# An antibody Fv against a Chlamydiota nucleotidyl transferase domain

The surface covered by this antibody consists of two helices and the loops beside them, on a polymerase nucleotidyl transferase domain-containing protein from Chlamydiota. It mixes exposed hydrophobic side chains with lysines, amides and an aspartate. In the starting design, the light chain (LC) lay mainly along the N-terminal helix, while the heavy chain (HC) covered the end of the other helix and the adjoining loops.

Target sequence: MLLKSASKILKQHKEELAEQGGRSLAIFGSVARNESTSKSDVDILIDFDSKRGVFAFVGLKSYLENLLDCNIDLVTKDALHPALKSKILCEAENVF

Starting design: VH: QVQLQQSGAELVKPGASVKISCKASGYSLTRKLLNWVKQRPGKGLEWIGQINVVFGRTNYNGKFKGKATLTADKSSSTAYMQFSSLTSEDSAVYFCARFDEDEIGAFAYWGQGTTLTVSS VL: DIQMTQTTSSLSASLGDRVSISCRASQDDDDDLNWYQQKPDGTVKLLIHSTTNLASGVPSRFSGSGFGTDYSLTITNLEQEDIATYFCQQYYLIRFTFGAGTKLEIK

Predicted complex (target, then binder):
């Protein structure tokens, strides 16, 4: 999946994502680097309302997987591996 | 590549139910969403809904919510669309379709169509 | 709701001609228009996605263009096998909206 295609779809669904606790999101990883294949996961960095709990987070991941019709690696800033955090934040392409 | 094979034509009476199938085959089945489209004679195409054939999650066009029920059997790579309480307005050709590998929302793969005739 | 308008329901042309089929969207949706061909036997094929991108296996005599809400499918060097109905389609917010179709015939 291309960065342009993923970003467009996610922007279109901004209000629905916000209703599910997604306050902002960015794409990182191979899609953000334009290195993705048809089998690549889409890596999404999200600012998620943690008060909604883990079931809401899993539900939002499932929503995104259906929306983009691919596997989603959904992470928050707090969940970023410390060794990778700087690289991910540098390459991340903000969607909204 | 991906092939979508639909079940054969159906002739049914008003008030009946019918179940149409769509079987996917091919070595590059990376997409999980299967879409259904209605075409009435002399009318355009209408999207009915979609199903994730792995997890069973559905999205419906509100016009068809309660009329059509989408299911899937991932072990056989087969999706189903069931109609209940059929009327003459349900007479149409029904297609299953799958997205392009690069562009979500573009239907790159289509079944051959299933003709449904609802006749008293 | 997005509406897709194909004002020409049918079009006659000769072999070898250049033809253009028009489609208008009710709102500008950022290069998100697709074109399909439906042969007389009912089979459907994707021709163009993202307004200009040729789908796999589609001859280069097919092309797409668009600006604002106005979109076109152009066929050059028209061949017998191009007799079909052509549909435009847009995807927005998990809604798939199709034009009514333009039937292309050989005179």
């Amino acid at each position: 999946m291309l960065l342009k295609s993923a970003s467009k779809i996610l922007k279109q669904h901004k209000e629905e994502l916000a209703e599910q606790g997604g306050r902002s999101l960015a794409i990182f990883g191979s899609v953000a680097r334009n290195e993705s294949t048809s089998k690549s996961d889409v890596d999404i960095l999200i600012d998620f309302d943690s008060k909604r709990g883990v079931f809401a987070f899993v539900g939002l991941k499932s929503y995104l997987e259906n929306l983009l019709d691919c596997n989603i690696d959904l992470v928050t800033k707090d969940a970023l591996h410390p060794a990778l955090k700087s690289k991910i934040l540098c390459e991340a392409e903000n969607v909204f | 590549q991906v092939q979508l094979q639909q079940s054969g034509a159906e002739l049914v009476k008003p008030g009946a139910s019918v179940k149409i199938s769509c079987k996917a085959s091919g070595y590059s089945l990376t997409r999980k969403l299967l879409n259904w489209v209605k075409q009435r004679p002399g009318k355009g195409l209408e999207w009915i809904g979609q199903i994730n054939v792995v997890f069973g999650r559905t999205n419906y066009n509100g016009k068809f919510k309660g009329k059509a029920t989408l299911t899937a059997d991932k072990s056989s790579s087969t999706a189903y669309m069931q109609f209940s309480s059929l009327t003459s307005e349900d007479s149409a050709v029904y297609f299953c379709a799958r997205f392009d590998e690069d562009e979500i929302g573009a239907f790159a793969y289509w079944g051959q169509g299933t003709t449904l005739t609802v006749s008293s | 709701d997005i509406q897709m308008t194909q004002t020409t329901s049918s079009l006659s042309a000769s072999l070898g001609d250049r033809v253009s089929i028009s489609c208008r969207a009710s709102q500008d949706d950022d290069d998100d228009l697709n074109w399909y061909q439906q042969k007389p036997d009912g089979t459907v094929k994707l021709l163009i996605h993202s307004t200009t991108n040729l789908a796999s296996g589609v001859p280069s005599r097919f092309s797409g263009s668009g600006f604002g809400t106005d979109y076109s499918l152009t066929i050059t060097n028209l061949e017998q096998e191009d007799i079909a109905t052509y549909f435009c389609q847009q995807y927005y917010l998990i809604r798939f909206t199709f034009g009514a179709g333009t039937k292309l015939e050989i005179k």

All structures and binding outcomes here were computed, and none was measured experimentally. Residues are numbered sequentially along each chain, and those without an HC or LC label belong to the target. Each variant was built on and compared with the current lead, initially the starting design.

## The light chain along the N-terminal helix

LC Y91F scored level with the starting design. In CDR-L3, the phenylalanine rested against target I9 as the tyrosine had, suggesting that the ring was enough for this contact. Elsewhere, LC D29 gained a salt bridge to K8, while HC T30 lost its packing against K39 and HC L33 its packing against N66. The change was not kept.

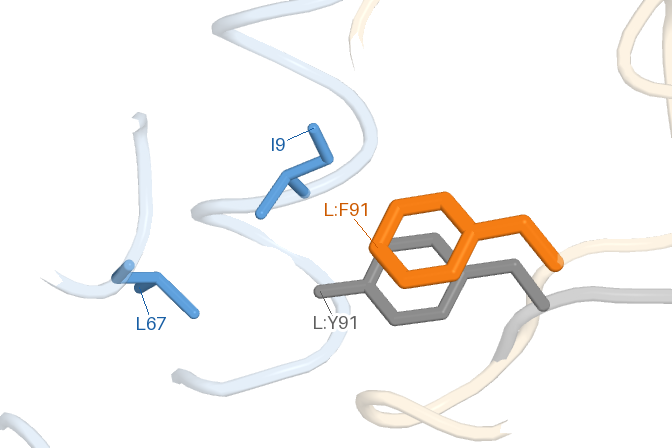
LC Y91F beside target I9 and L67, with the old side chain in gray, the new one in orange and target residues in blue. Dashes in these pictures mark polar contacts in a single prediction; only those that persist from model to model count as bonds in the text.

LC Y92D, at the next position, sharply decreased predicted affinity. The tyrosine had lain against target Q12, and with aspartate the antibody could not be placed reliably. A short acid offers little packing surface and adds charge near an already acidic CDR-L1, either of which may have contributed.

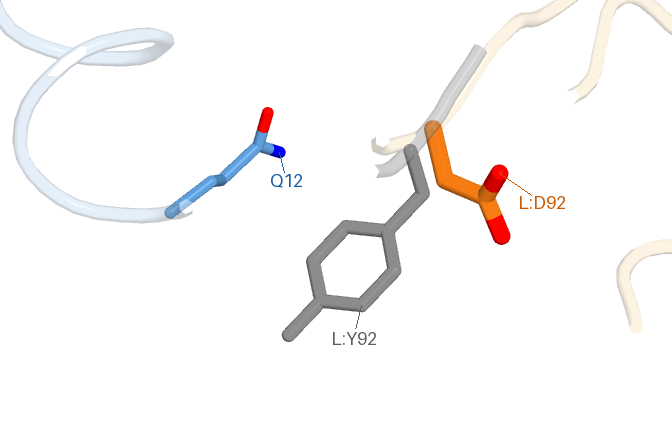
LC Y92D shown with target Q12.

With LC D32Y, predicted affinity was essentially unchanged, and the lead stayed as it was. This CDR-L1 aspartate had formed a salt bridge with target K8, whereas the tyrosine packed against the same lysine. HC E101 also picked up contact with S38. Lysine has both a charged tip and a hydrocarbon stem, so one kind of interaction may have substituted for the other.

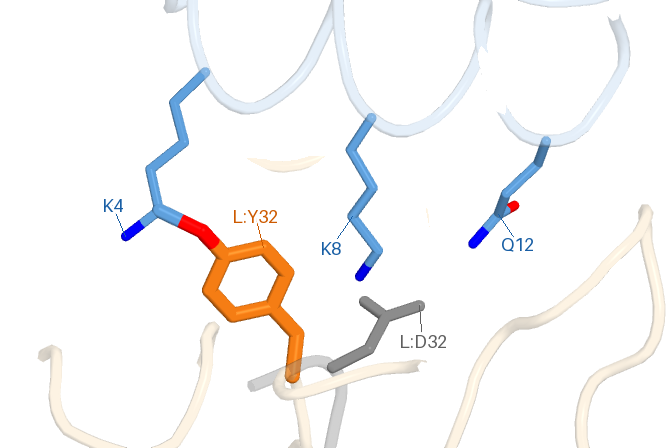
LC D32Y near target K4, K8 and Q12.

## Across the two helices

HC L33Q + HC R57S scored far below the current lead. The CDR-H1 leucine had packed against target N66 and D69, with its backbone hydrogen-bonded to D69. The CDR-H2 arginine had stretched along Y63 and N66 and bonded to the backbone of S62. The variant gave no dependable binding geometry. Replacing a hydrophobic side chain with a polar one while shortening another plausibly stripped the cover from N66, but the two effects cannot be separated.

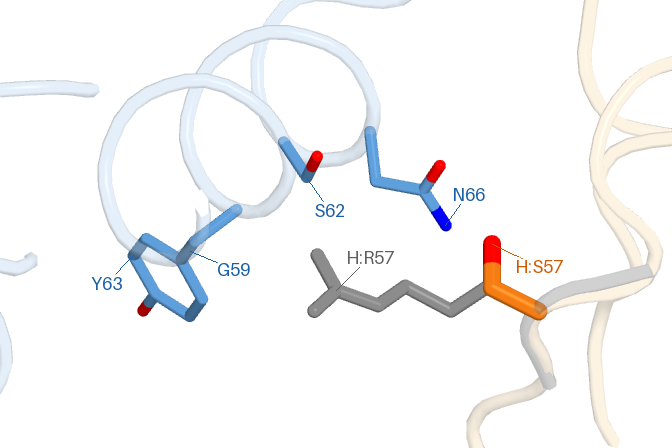
HC R57S, with the designs superimposed, beside target G59, S62, Y63 and N66.

Predicted affinity decreased with LC Y92L. The tyrosine that packed against target Q12 was gone, and the antibody's placement became uncertain. Since leucine carries no charge, repulsion could not be the whole explanation for this position's sensitivity. A branched aliphatic side chain appeared to be a poor substitute for the broad, polar ring.

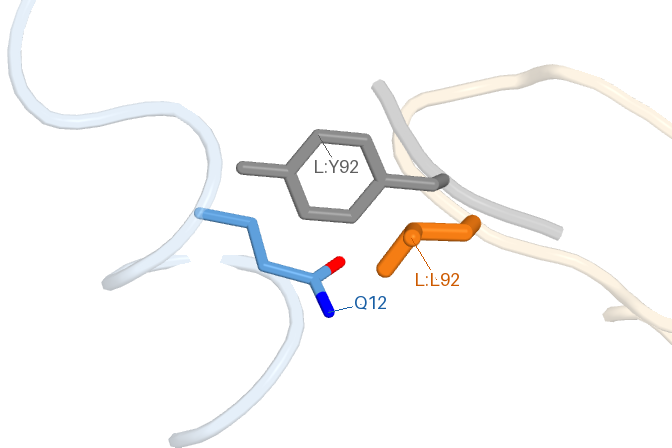
LC Y92L next to target Q12.

HC N59T scored about the same as the current lead and was set aside. The CDR-H2 asparagine had only grazed target N66, and the threonine made no persistent contact, so there was probably little to lose at this edge of the interface.

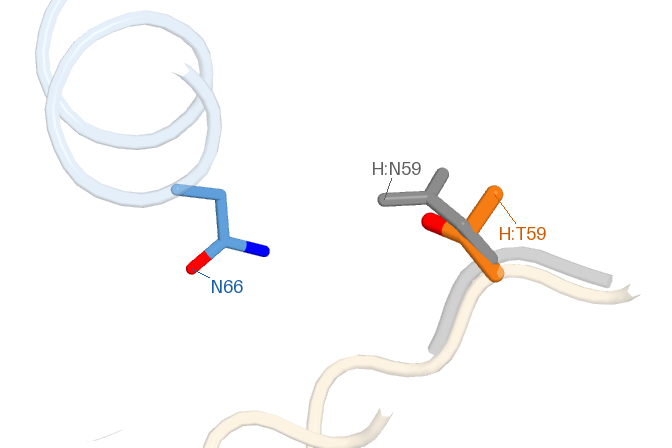
HC N59T shown with target N66.

LC D31S + LC D32Y left predicted affinity about where it was, and neither change was retained. LC D31 had brushed target K8, and the serine made similarly faint contact with K8 and Q12. The tyrosine again exchanged a salt bridge for packing on K8. CDR-L1 could apparently spare these two negative charges, at least with a ring against the lysine and its other aspartates in place.

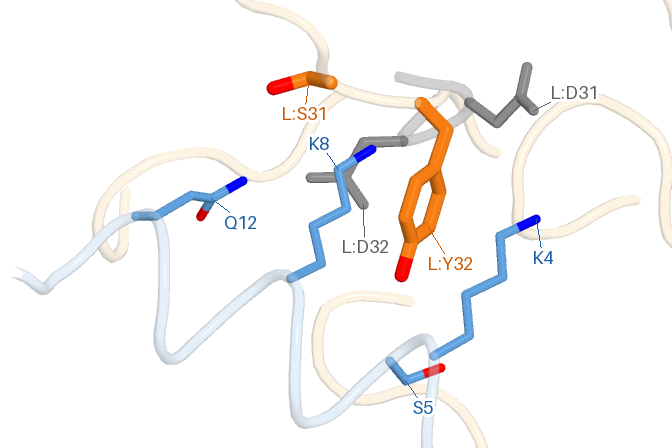
LC D31S + LC D32Y alongside target K4, S5, K8 and Q12.

## The hydrophobic patch and the loops around D69 and K39

HC I104E produced a large decrease in predicted affinity. From CDR-H3, the isoleucine had reached a hydrophobic patch formed by target M1, I9 and L68, spanning both helices. No reliable complex emerged with glutamate. The likely reason is the cost of removing a carboxylate from water and placing it against nonpolar side chains.

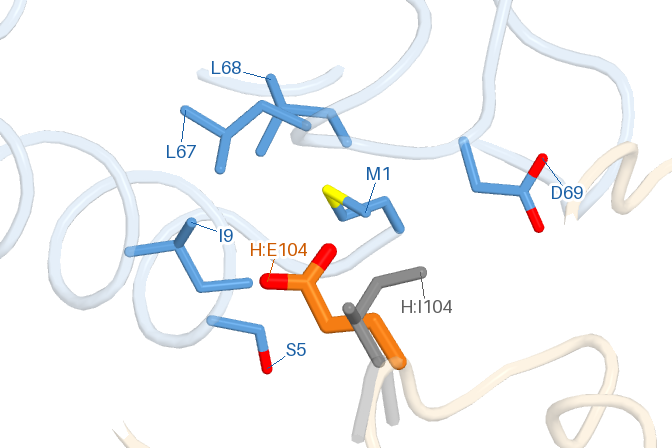
HC I104E, with the designs superimposed, among target M1, S5, I9, L67, L68 and D69.

HC K32Y scored far below the current lead. This CDR-H1 lysine had hydrogen-bonded to target N71 through its side chain and to D69 through its backbone. The tyrosine variant had no well-defined placement. A substitution does not itself remove a backbone bond, but a rigid ring may have crowded the loop and disturbed its approach to D69.

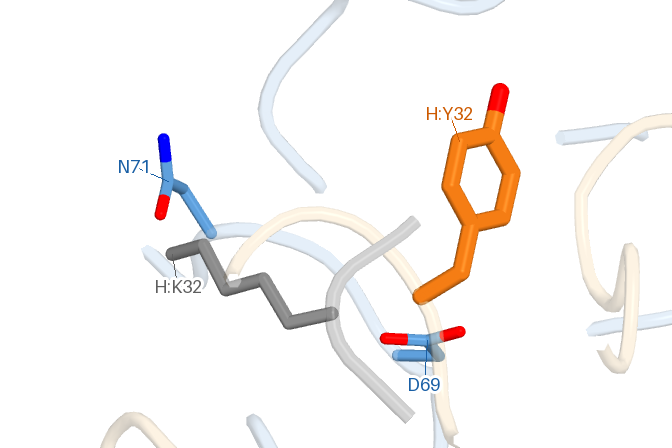
HC K32Y, with the designs superimposed, near target D69 and N71.

HC T30Q + LC Y92R scored on a par with the current lead and was not carried forward. The HC threonine had packed against target K39, and glutamine extended that contact to S38. The LC arginine replaced the tyrosine's packing on Q12 with a hydrogen bond to its backbone. A long polar side chain may therefore serve at LC position 92, although a gain at one site could have hidden a loss at the other.

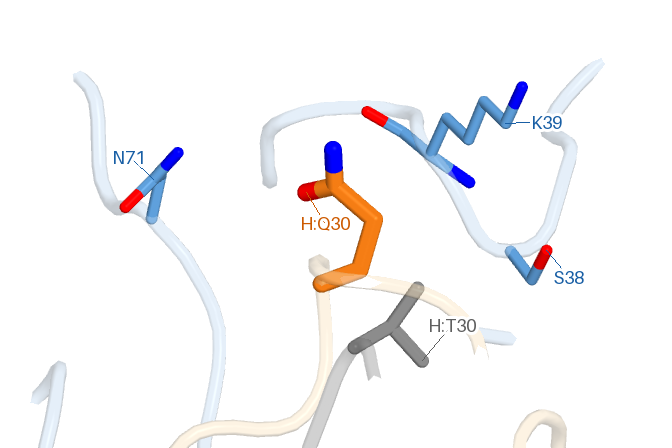
HC T30Q beside target S38, K39 and N71.

HC T30N increased predicted affinity and became the current lead. Where threonine had simply rested against target K39, asparagine hydrogen-bonded to the backbones of K39 and S40 and to N71, and packed against K39 and C70. HC E101 also gained contact with S38. An amide can both donate and accept hydrogen bonds, which suits exposed loop backbone. Glutamine had not formed these bonds, so the shorter reach of asparagine may have mattered.

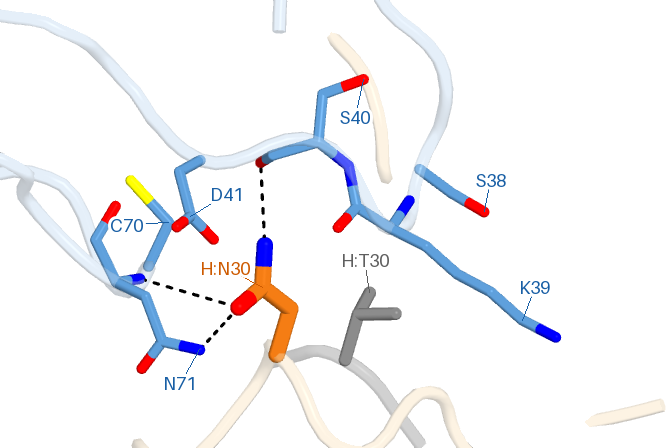
HC T30N, with the designs superimposed, among target S38, K39, S40, D41, C70 and N71.

## CDR-H3 and CDR-L3 around the target's N-terminal segment

HC F99Y + HC E103N scored far above the current lead, and both changes were carried forward. The tyrosine packed against target D69 as the phenylalanine had, while the asparagine only skimmed S5, to which the glutamate had hydrogen-bonded.

Other contacts shifted around them. HC D102 exchanged its backbone bond to S5 for a backbone-to-backbone bond with L2, the backbone of LC L93 bonded to Q12, and LC I94 regained packing on H13. HC N30 lost its bond to S40, and HC R31 lost a salt bridge to D69. Removing a charge from the acidic CDR-H3 may have let the loop settle differently, but the contacts do not clearly explain so large a gain, and neither change can be credited alone.

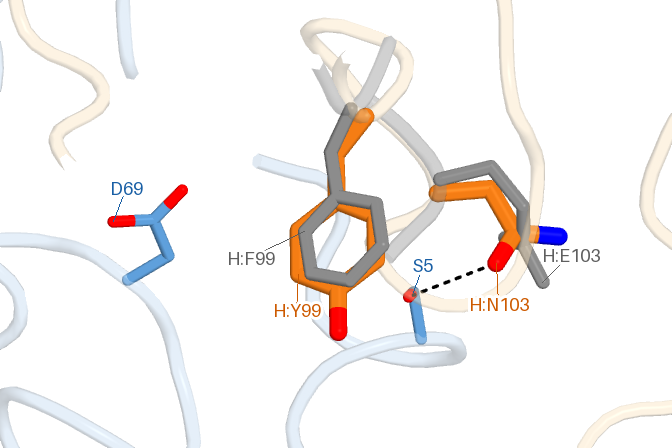
HC F99Y + HC E103N shown with target S5 and D69.

LC Y92S scored below this new lead. Serine hardly reached target Q12, against which the tyrosine had packed. Together with the aspartate, leucine and arginine variants, this suggested that the position needs enough reach to engage Q12, and that a hydroxyl alone does not replace tyrosine.

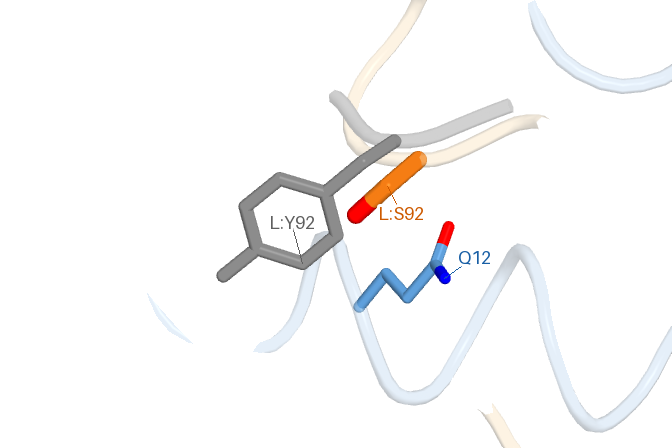
LC Y92S beside target Q12.

With HC D102W, predicted affinity increased, and the variant took over as the current lead. The aspartate had packed only against target L2. Tryptophan preserved the backbone-to-backbone bond with L2 and spread across M1, L2, S36, T37 and S38, while the backbone of LC D30 gained a bond to K4. The broad indole probably helped by bridging the target's N-terminus and the neighboring loop, though the removal of another CDR-H3 charge may also have counted.

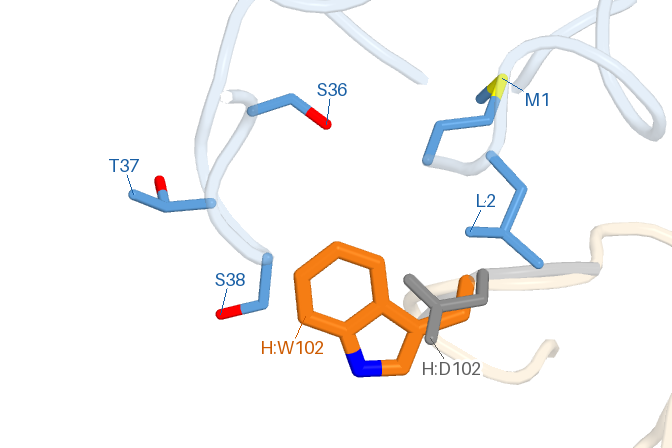
HC D102W among target M1, L2, S36, T37 and S38.

## The helix faces and the rim of the site

LC D29F + LC I94Y scored far below the current lead. The aspartate had made a salt bridge with target K8 and a hydrogen bond with Q12, whereas phenylalanine found no lasting contact. The isoleucine had touched both H13 and L67, and tyrosine kept only L67.

The salt bridge from LC D32 to K8 also disappeared, as did the packing of HC W102 on M1. LC D30 moved its bonding from K4 to K8 and Q12, and HC K32 bonded to N71 again, without making up the difference. Lost charge pairing at K8 and a poorer fit near H13 are both plausible causes, and this pair cannot distinguish them.

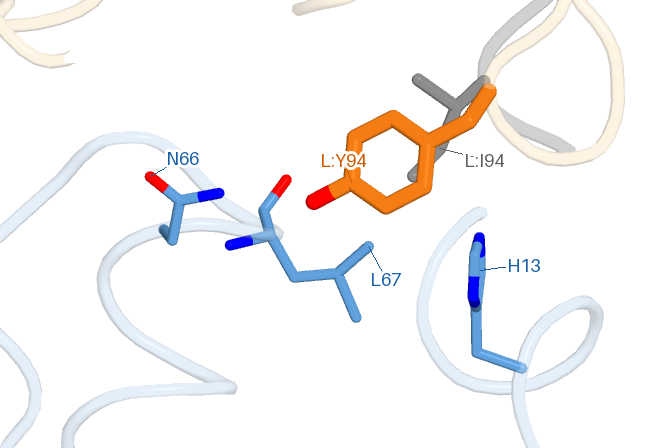
LC I94Y near target H13, N66 and L67.

Predicted affinity decreased steeply with HC R57L. In the current lead the arginine lay against target N66, but leucine held no stable contact. HC W102 lost M1, and the backbone bonds from LC D30 to K4 and from LC Y91 to K8 were lost too, although HC K32 regained its bond to N71. These distant effects suggested that the long arginine helped set the orientation of the whole Fv.

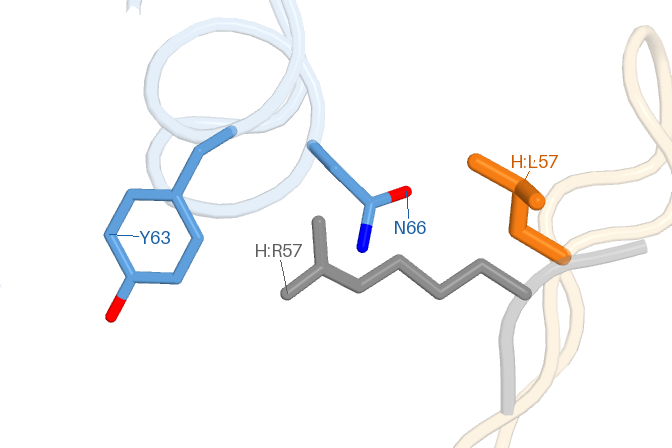
HC R57L alongside target Y63 and N66.

HC N52Y scored far below the current lead. The CDR-H2 asparagine had hydrogen-bonded to target N66, and with tyrosine the binding geometry was unresolved. Because HC L33 and HC R57 also gathered around N66, there may have been room for a small amide but not for a ring.

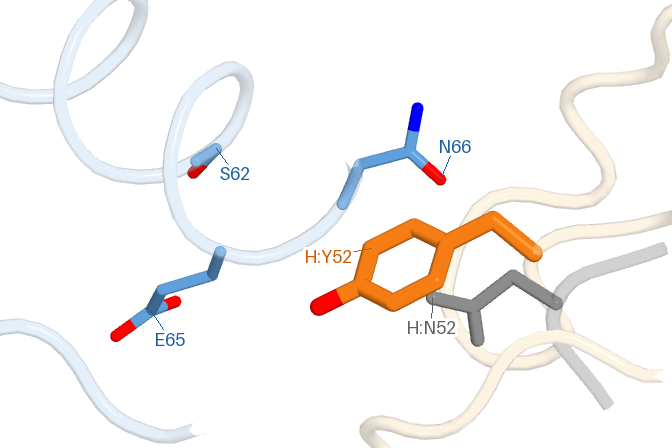
HC N52Y shown with target S62, E65 and N66.

HC N30T + LC Y92D greatly decreased predicted affinity. By this stage HC N30 made only glancing contact with target K39 and D69, while LC Y92 still packed against Q12. The variant could not be positioned with confidence. LC Y92D had caused a large drop by itself in the starting design and may account for this one, so the result says little about restoring the threonine.

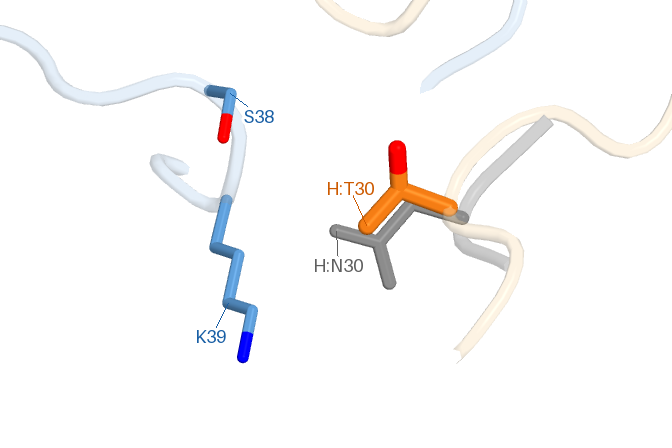
HC N30T beside target S38 and K39.

## The interface as a whole

The best design was the starting Fv with HC T30N + HC F99Y + HC D102W + HC E103N and an unchanged light chain. It scored far above the start, and its interface was predicted with confidence.

Final design: VH: QVQLQQSGAELVKPGASVKISCKASGYSLNRKLLNWVKQRPGKGLEWIGQINVVFGRTNYNGKFKGKATLTADKSSSTAYMQFSSLTSEDSAVYFCARYDEWNIGAFAYWGQGTTLTVSS VL: DIQMTQTTSSLSASLGDRVSISCRASQDDDDDLNWYQQKPDGTVKLLIHSTTNLASGVPSRFSGSGFGTDYSLTITNLEQEDIATYFCQQYYLIRFTFGAGTKLEIK

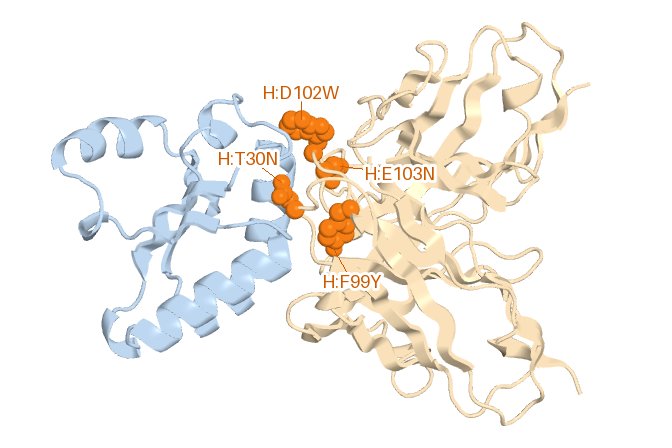
The whole final complex, with the target in pale blue, the binder in pale orange and the side chains that differ from the start as orange spheres.

At the target's N-terminus, the predictions favor a CDR-H3 that combines hydrophobic bulk with backbone pairing. HC I104 covered M1, I9 and L68, HC W102 reached across to S36, T37 and S38, and the backbones of HC E101 and HC W102 paired with those of M1 and L2. HC Y99 against D69 and HC N103, which bonded to S5 in the final model, are supported as a pair.

Around N66 and D69, they favor keeping a small amide at HC N52, a long side chain at HC R57, and the stretch of HC R31, HC K32 and HC L33 that held D69. Asparagine is preferred at HC position 30, although its early hydrogen bonds did not persist.

Along the N-terminal helix, the favored light chain offers acidic partners to K8, tyrosine at LC position 92 for Q12, a ring at LC position 91 for I9, and the aliphatic LC L93 and LC I94 near H13. LC positions 31 and 32 and HC position 59 tolerated the changes tried.

The predictions argue against an acid in the hydrophobic patch, tyrosine at HC positions 32 or 52, a shorter side chain at HC position 57, aspartate, leucine or serine at LC position 92, and aromatic replacements at LC positions 29 and 94 together.